# Nanobody variants against a plant U-box domain

The target was the U-box domain of putative U-box domain-containing protein 46 from Arabidopsis thaliana.

Target sequence: EVPKEFICTLSNTIMIEPVIIASGQTYEKRYITEWLKHERTCPKTKQVLSHRLWIPNHLISDLITQWCLVNKYD

Starting nanobody (VHH): QVQLQESGGGLVQAGGSLRLSCAASGRTDGLEAMGWFRQAPGTEREFVAAIKVSRLTTYYADSVKGRFTISIDKAKNTVYLQMNSLKPEDTAVYYCAALLVQSGGRLRRYWGQGTQVTVSS

This is the structural model for those sequences.
């Protein structure tokens, strides 16, 4: 089973480029960047964000890579 | 699709070294990671080492840490496994694996044919 932490709640798919936004939540980059073009809120928490910047979540990215190499995933 | 070709296996004395290579060819767009697994007779295939292409982050099974080193030549889509201080328990068929992003955003793992490594005592 794919850990829930590896699934983007916007796309419902495993993340390829996980990024952290101002709320501390992690999303798939292409989906959250599209969301932030039109919204100033975190999709999950509904918190109004102090900024629209994001940073890569390298820890989650590395964990996803390791999980996908080791586990059967279709 | 993608094809993985291993080389470098063989017979070596305990304490010795071998270097495995695996070249990825064909449809390599979306290559995320490459790595190595191994399987001894009567056991399940187990993880050995992997490297993430984008950041060159390396991962190792505890049983090989400090003895094996994974590296990649990104221009050639070729991964290497330097195996030092080899032990008889390292004897196995070593399989190259690659993780690719397919169209539609799904990750898929591909396997090579395997190369035999035999470590004699």
């Amino acid at each position: 089973e794919v850990p829930k932490e590896f699934i983007c709640t916007l796309s419902n798919t495993i993340m390829i480029e996980p990024v952290i936004i101002a709320s501390g939540q992690t999303y798939e980059k292409r989906y959250i960047t599209e969301w932030l073009k039109h919204e100033r809120t975190c999709p999950k928490t509904k918190q109004v964000l102090s900024h629209r910047l994001w940073i890569p979540n390298h820890l989650i990215s590395d964990l996803i890579t390791q999980w996908c190499l080791v586990n059967k995933y279709d | 699709q993608v094809q993985l070709q291993e080389s470098g296996g063989g017979l070596v004395q305990a304490g010795g070294s071998l270097r495995l290579s695996c070249a990825a060819s064909g449809r390599t767009d979306g290559l995320e990671a490459m790595g190595w697994f191994r399987q001894a007779p009567g056991t399940e295939r187990e993880f050995v080492a992997a490297i993430k292409v984008s950041r060159l982050t390396t991962y190792y099974a505890d049983s090989v840490k400090g003895r094996f080193t994974i590296s990649i030549d990104k221009a050639k889509n070729t991964v290497y496994l330097q195996m030092n201080s080899l032990k008889p328990e390292d004897t196995a068929v070593y399989y190259c694996a690659a993780l690719l992003v397919q169209s539609g955003g799904r990750l898929r793992r591909y396997w090579g044919q395997g190369t035999q490594v035999t470590v004699s005592s």

The site comprised a helical stretch of the target from His58 to Val70, its terminal residues Lys72 to Asp74, and a patch including Ile16, Glu28, Arg30 and Tyr31. Numbering is sequential along each chain and follows no antibody scheme. All structures and binding effects here are model predictions, not experimental findings.

Each variant was made from, and compared with, the best design so far. All changes were in the nanobody.

## CDR3 beside target Ile16 and Arg30

Changing glycine 105 to glutamate raised predicted affinity. The glycine had only grazed target Ile16, whereas the glutamate lay against target Arg30 and formed a salt bridge with it, a charge pairing that probably explains the gain. Elsewhere, binder Lys52 gained a salt bridge to target Asp62, and binder Ala33 loosened from Leu69. This variant became the best design so far.

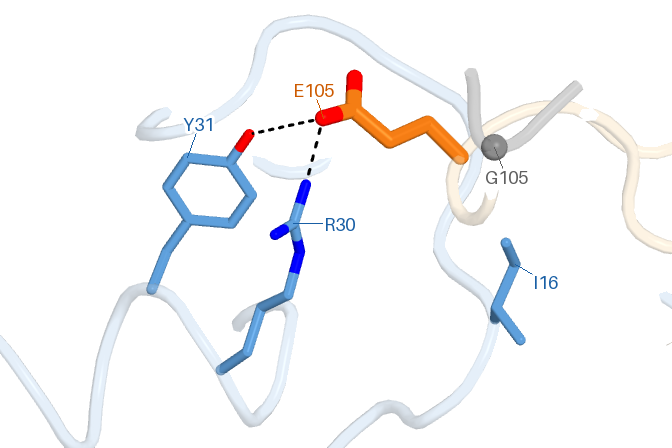
Glycine 105 to glutamate near Ile16, Arg30 and Tyr31, with the old side chain gray, the new one orange and target residues blue. These views use one predicted model apiece and draw its polar contacts as dashes; the text follows the consensus of the predictions, so the two can differ.

## The face of the target helix

Arginine 55 to glutamine, threonine 57 to asparagine and arginine 109 to methionine were together strongly disfavored by the calculation. In the binder, Arg55 had paired with target Asp62, Thr57 had brushed the same residue, and Arg109 had hydrogen-bonded to the backbone of target Leu69 and Val70. Losing these polar links may have mattered, but no reliable complex was obtained.

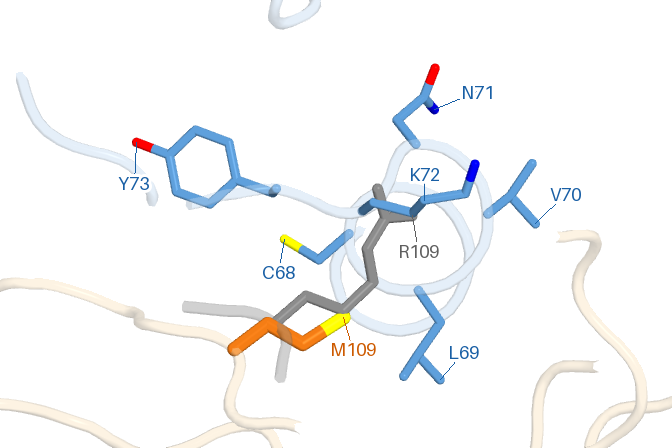
Arginine 109 to methionine, shown with target residues Cys68 to Tyr73.

With alanine 33 changed to tyrosine in CDR1, the modelled interface deteriorated sharply. The alanine had sat just within reach of target Thr65 and Leu69. The variant could not be placed with confidence, possibly because an aromatic ring found no room against the helix.

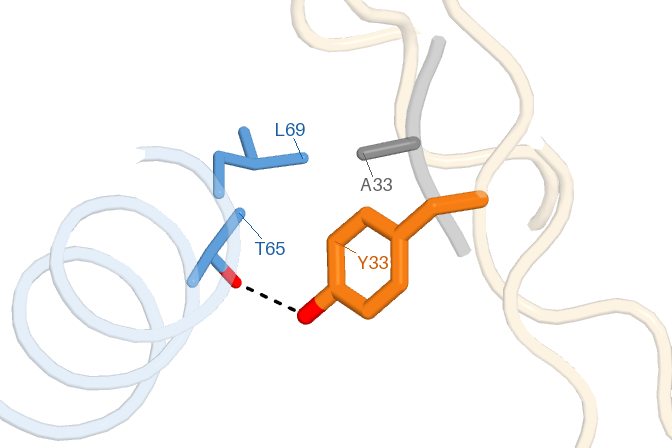
Alanine 33 to tyrosine beside target Thr65 and Leu69.

Predicted affinity was far lower for the combination of tyrosine 59 to valine, leucine 99 to tyrosine and arginine 106 to isoleucine. Binder Tyr59 had hydrogen-bonded to target Asp62 and rested on Gln66, Leu99 had covered target Thr65, Cys68 and Leu69, and Arg106 had skimmed Ile16. A lost hydroxyl or added bulk could have disturbed the fit, but the binding geometry was too uncertain to tell.

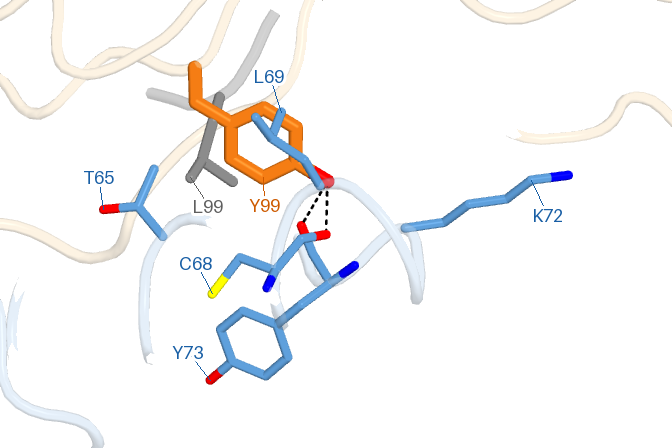
Leucine 99 to tyrosine among target Thr65, Cys68, Leu69, Lys72 and Tyr73.

Arginine 55 to threonine, on its own, was predicted to diminish binding. The arginine had lain against target His58 and formed a salt bridge with Asp62, which the threonine scarcely reached. Although binder Ala33 regained its packing on Leu69, the result suggested that a long, positive side chain suited this CDR2 position.

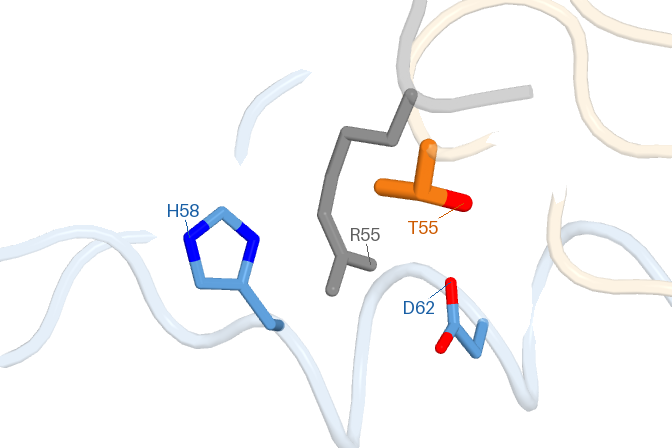
Arginine 55 to threonine near target His58 and Asp62.

Lysine 52 to threonine left predicted affinity essentially unchanged. The lysine's hydrogen bonds to target Ser61 and Thr65 and its salt bridge to Asp62 disappeared, leaving only packing on Thr65. A new hydrogen bond from binder Thr57 to Asp62 may have compensated. Lys52 was retained.

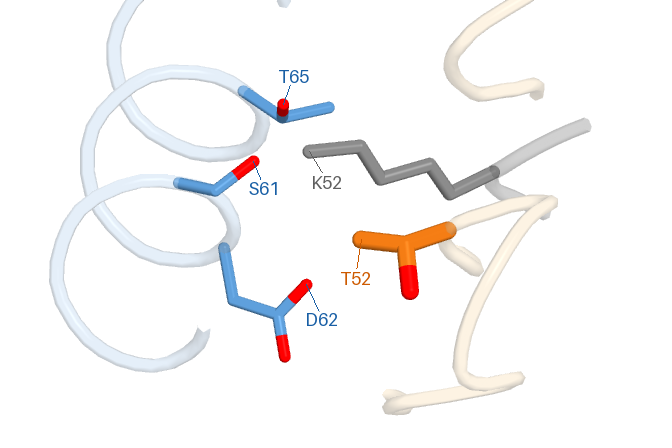
Lysine 52 to threonine opposite target Ser61, Asp62 and Thr65.

## The Ile16 patch, the helix and the target's tail

The calculation was indifferent to glutamate 32 to leucine. Both side chains made only glancing contact with target Ile16, so the more hydrophobic one apparently found little to bury. Binder Leu107 gained packing on target Ile14, but the change was not kept.

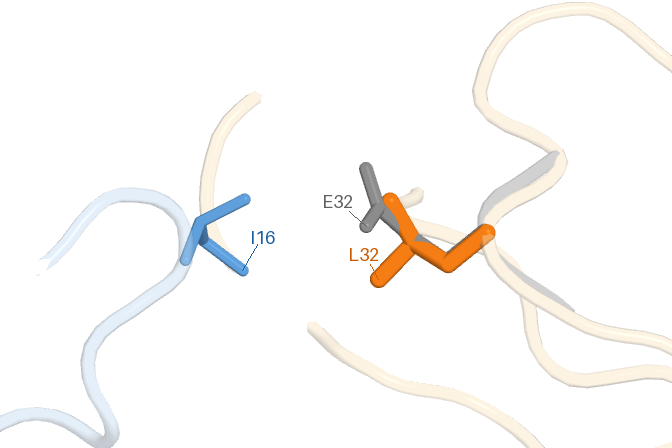
Glutamate 32 to leucine near target Ile16.

Tyrosine 59 to histidine with arginine 109 to alanine was expected to hurt binding severely. The original residues had hydrogen-bonded to target Asp62 and to the backbone of Leu69 and Val70, respectively. Shortening both may have released the helix at separate points, although no dependable model of the complex emerged.

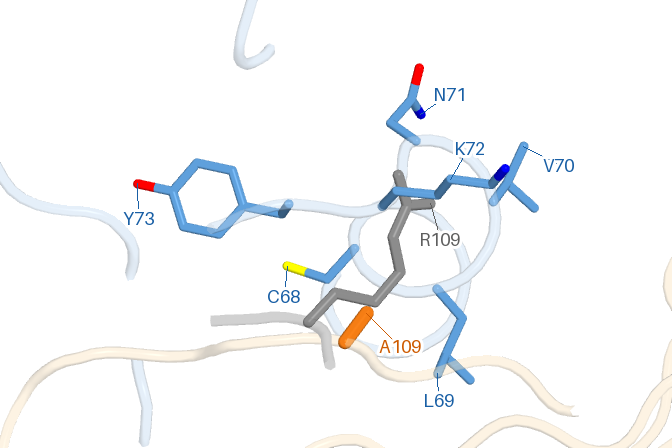
Arginine 109 to alanine, shown with target residues Cys68 to Tyr73.

A variant carrying arginine 55 to serine, tyrosine 59 to leucine and arginine 108 to tyrosine had lower predicted affinity. Binder Ser55 offered target Asp62 a hydrogen bond in place of a salt bridge, while Leu59 kept the packing on Gln66 but could not hydrogen-bond to Asp62. Binder Tyr108 settled against target Asp74, and Leu99 left Leu69. Weaker engagement of Asp62 was a plausible cause, though no change was isolated.

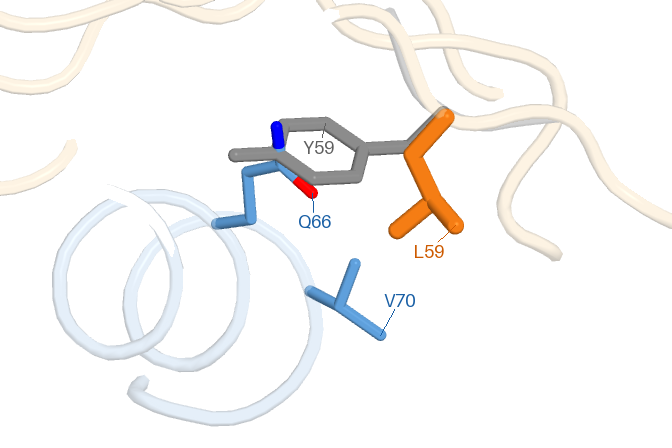
Tyrosine 59 to leucine near target Gln66 and Val70, with the old binder overlaid on the new pose.

The single change of arginine 108 to tryptophan was also disfavored by the calculation. The arginine had grazed target Tyr73, and the indole made only loose contact with Cys68, Tyr73 and Asp74. Binder Glu105 lost its salt bridge to Arg30, and Leu99 lifted off Thr65 and Cys68. The ring apparently unsettled CDR3, outweighing new hydrogen bonds from binder Glu32 to target Thr65 and from binder Arg106 to the backbone of target Met15.

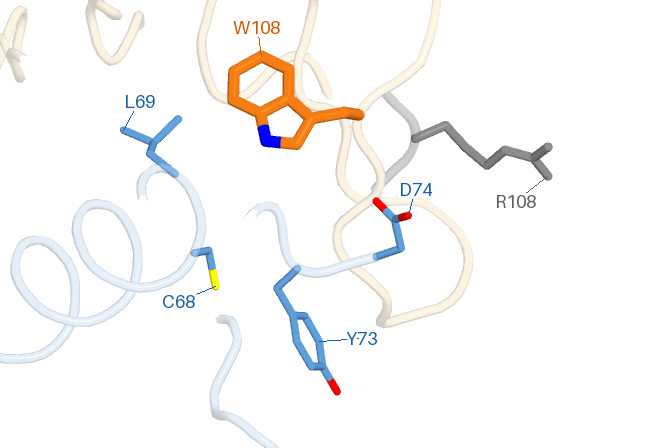
Arginine 108 to tryptophan near target Cys68, Leu69, Tyr73 and Asp74, with the old binder overlaid on the new pose.

When arginine 106 to valine was paired with arginine 109 to methionine, the modelled interface deteriorated. Position 106 remained at the fringe of target Ile16. Binder Met109 packed on target Leu69 and Lys72 but lacked the arginine's hydrogen bonds to the backbone. Framework residues Phe37 and Arg45 reached target Lys72, which seemingly did not offset that loss and the looser packing of binder Leu99 and Leu107 on the helix.

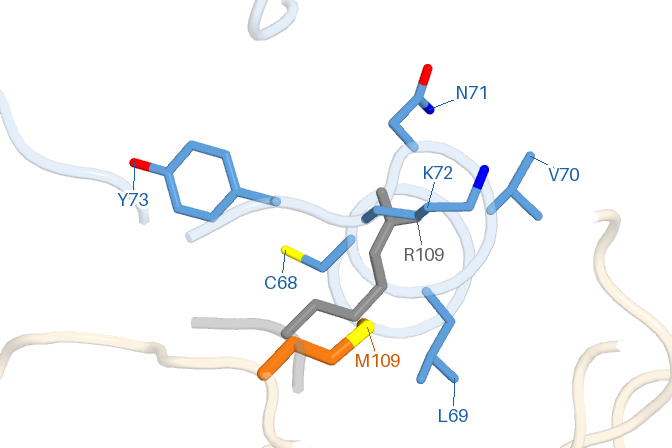
Arginine 109 to methionine beside target Leu69, Val70 and Lys72.

Glycine 104 to tyrosine together with arginine 109 to phenylalanine was predicted to boost binding. The glycine had brushed target Ile16, and the tyrosine made no stable contact. Binder Phe109 gave up the arginine's hydrogen bonds but spread across target Leu69, Lys72, Tyr73 and Asp74, with its backbone hydrogen-bonded to Asp74. Binder Phe37 and Arg45 again met Lys72, and Phe47 met Leu69, while Leu99 withdrew from the helix. Broad aromatic coverage of the tail was a likely contributor, although neither change was tested alone. Both were carried forward.

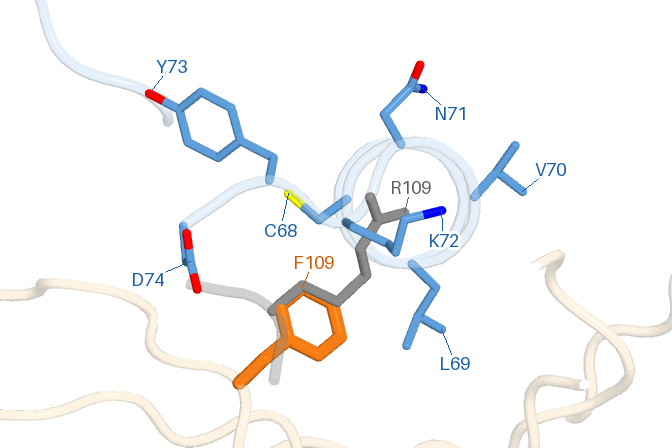
Arginine 109 to phenylalanine, shown with target residues Cys68 to Asp74.

## CDR2 and CDR3 across the site

Predicted affinity fell steeply with threonine 57 to lysine, tyrosine 59 to phenylalanine and leucine 107 to proline. Binder Lys57 sat farther from target Asp62 than the threonine had, and Phe59 stayed on the helix but lost the hydrogen bond to the Asp62 backbone and the contact with Leu69. Pro107 kept target Ile16 but relinquished Cys68 and Asp74, and may have constrained the loop. New packing of binder Tyr104 on Arg30 and Phe109 on Cys68 evidently did not compensate.

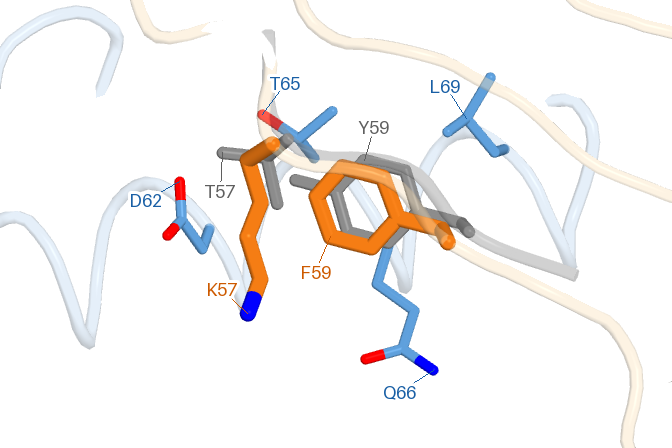
Tyrosine 59 to phenylalanine and threonine 57 to lysine, with target Asp62, Thr65, Gln66 and Leu69.

Alanine 50 to valine plus arginine 55 to leucine was heavily disfavored by the calculation. Binder Ala50 had fitted against target Leu69, where a branched side chain might be crowded, and leucine could not reproduce the Arg55 salt bridge to target Asp62. Both explanations remained tentative because the variant yielded no trustworthy pose.

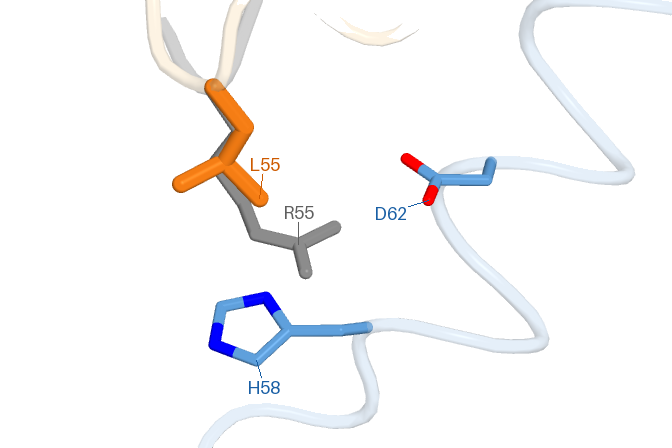
Arginine 55 to leucine near target His58 and Asp62, with the variant overlaid on the earlier design's pose.

Serine 103 to glutamate was expected neither to help nor to hurt. Neither residue held a lasting contact with the target, so the added charge presumably faced solvent. The serine stayed.

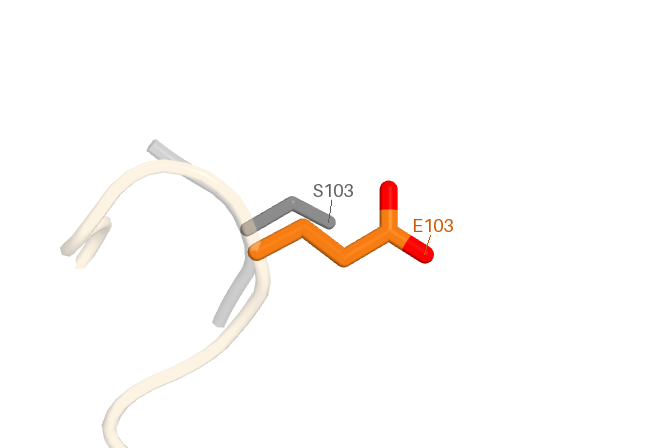
Serine 103 to glutamate, with no target residue close enough to be drawn.

Tyrosine 59 to proline, glutamate 105 to leucine and leucine 107 to valine were jointly predicted to diminish binding greatly. They removed the aromatic ring lying on the target helix and the charge paired with target Arg30, and shortened the side chain spanning target Ile16, Cys68 and Asp74. Any of these could have contributed, and the complex was not confidently modelled.

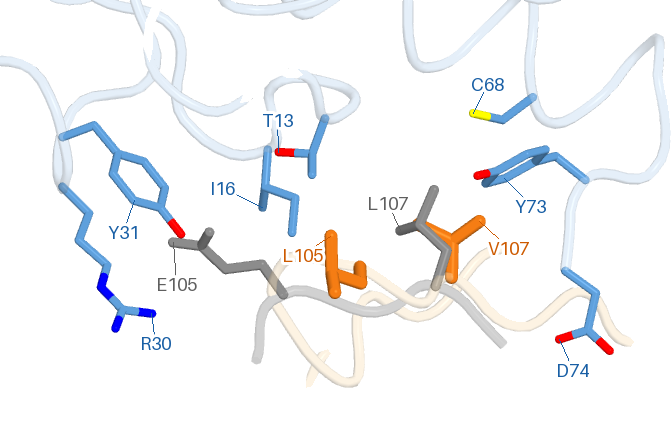
Leucine 107 to valine and glutamate 105 to leucine, with target residues including Ile16, Arg30, Cys68 and Asp74.

With glutamate 32 to tyrosine, valine 53 to tryptophan and phenylalanine 109 to tryptophan, the modelled interface improved. Where the glutamate had hardly reached target Thr65, binder Tyr32 hydrogen-bonded to it and packed on Ile16. Position 53 had no stable contact before or after. Binder Trp109 still covered target Leu69, Lys72 and Asp74, and now hydrogen-bonded to the backbone of Lys72 and Tyr73.

Binder Glu105 also gained a hydrogen bond to target Tyr31, and Tyr59 one to Asp62, while Lys52 lost its salt bridge. Rings able both to pack and to hydrogen-bond may have suited these mixed surfaces, but individual contributions were unresolved. All three changes were kept.

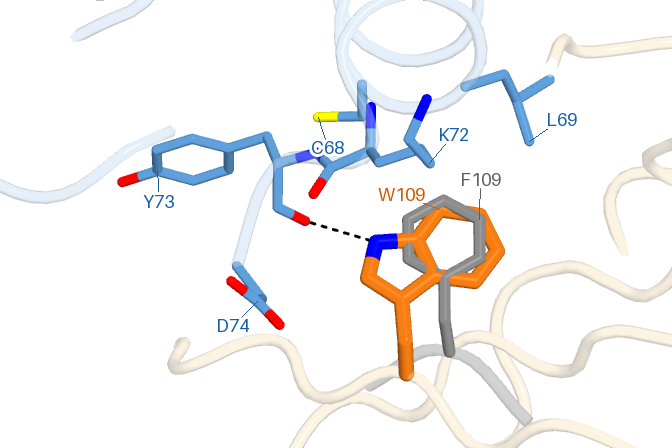
Phenylalanine 109 to tryptophan among target Cys68, Leu69, Lys72, Tyr73 and Asp74.

Lysine 52 to glutamine with tyrosine 59 to histidine gave much lower predicted affinity. The nanobody shifted on the target: binder Gln52 moved from Ser61 and Thr65 to Ile55, Pro56 and His58, and binder His59 rested on Pro56 instead of the helix face. Binder Glu105 lost its hold on target Ile16, Arg30 and Tyr31. Because threonine had been tolerated at position 52, the loss of Tyr59 was the stronger suspect, though glutamine might behave differently.

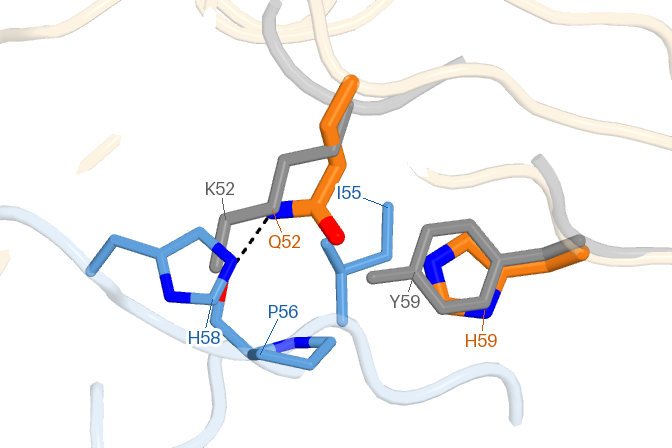
Tyrosine 59 to histidine and lysine 52 to glutamine near target Ile55, Pro56 and His58, with the old binder overlaid on the new pose.

## The interface as a whole

The best design overall carried Tyr32, Trp53, Tyr104, Glu105 and Trp109. Its predicted affinity was far higher than that of the starting nanobody, and its interface was modelled with confidence.

Final sequence: QVQLQESGGGLVQAGGSLRLSCAASGRTDGLYAMGWFRQAPGTEREFVAAIKWSRLTTYYADSVKGRFTISIDKAKNTVYLQMNSLKPEDTAVYYCAALLVQSYERLRWYWGQGTQVTVSS

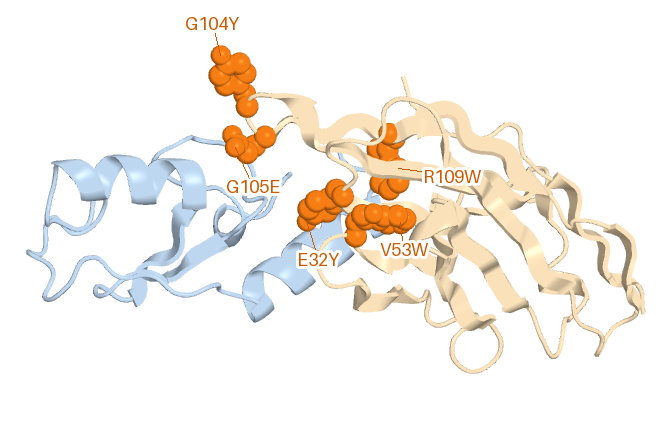
The final complex, with the target pale blue, the binder pale orange and side chains that differ from the start as orange spheres.

The predictions favored a binder that held the helix and both of its flanks. Target Arg30 called for an acidic side chain at binder position 105, despite the nearby Glu28, and this was the only gain traced to a single change. Target Leu69 and the tail suited a large aromatic residue at 109, supported by framework Phe37, Arg45, Phe47 and Trp111. Target Ile16 was covered by binder Tyr32, Val101 and Leu107.

Along the helix, the predictions favored keeping binder Tyr59, with its ring on the surface and a hydrogen bond to target Asp62. Every variant lacking it fared worse, although all carried other changes. Arginine was preferred at 55, even though it retained only its packing on target His58 in the final model. Positions 52 and 103 each tolerated a substitution, and Trp53 and Tyr104 had no demonstrated role.

The calculations argued against a bulky ring at 33, aromatic residues at 108 and short, uncharged residues at 55. Less conclusively, they disfavored methionine or alanine at 109 and proline or valine at 107.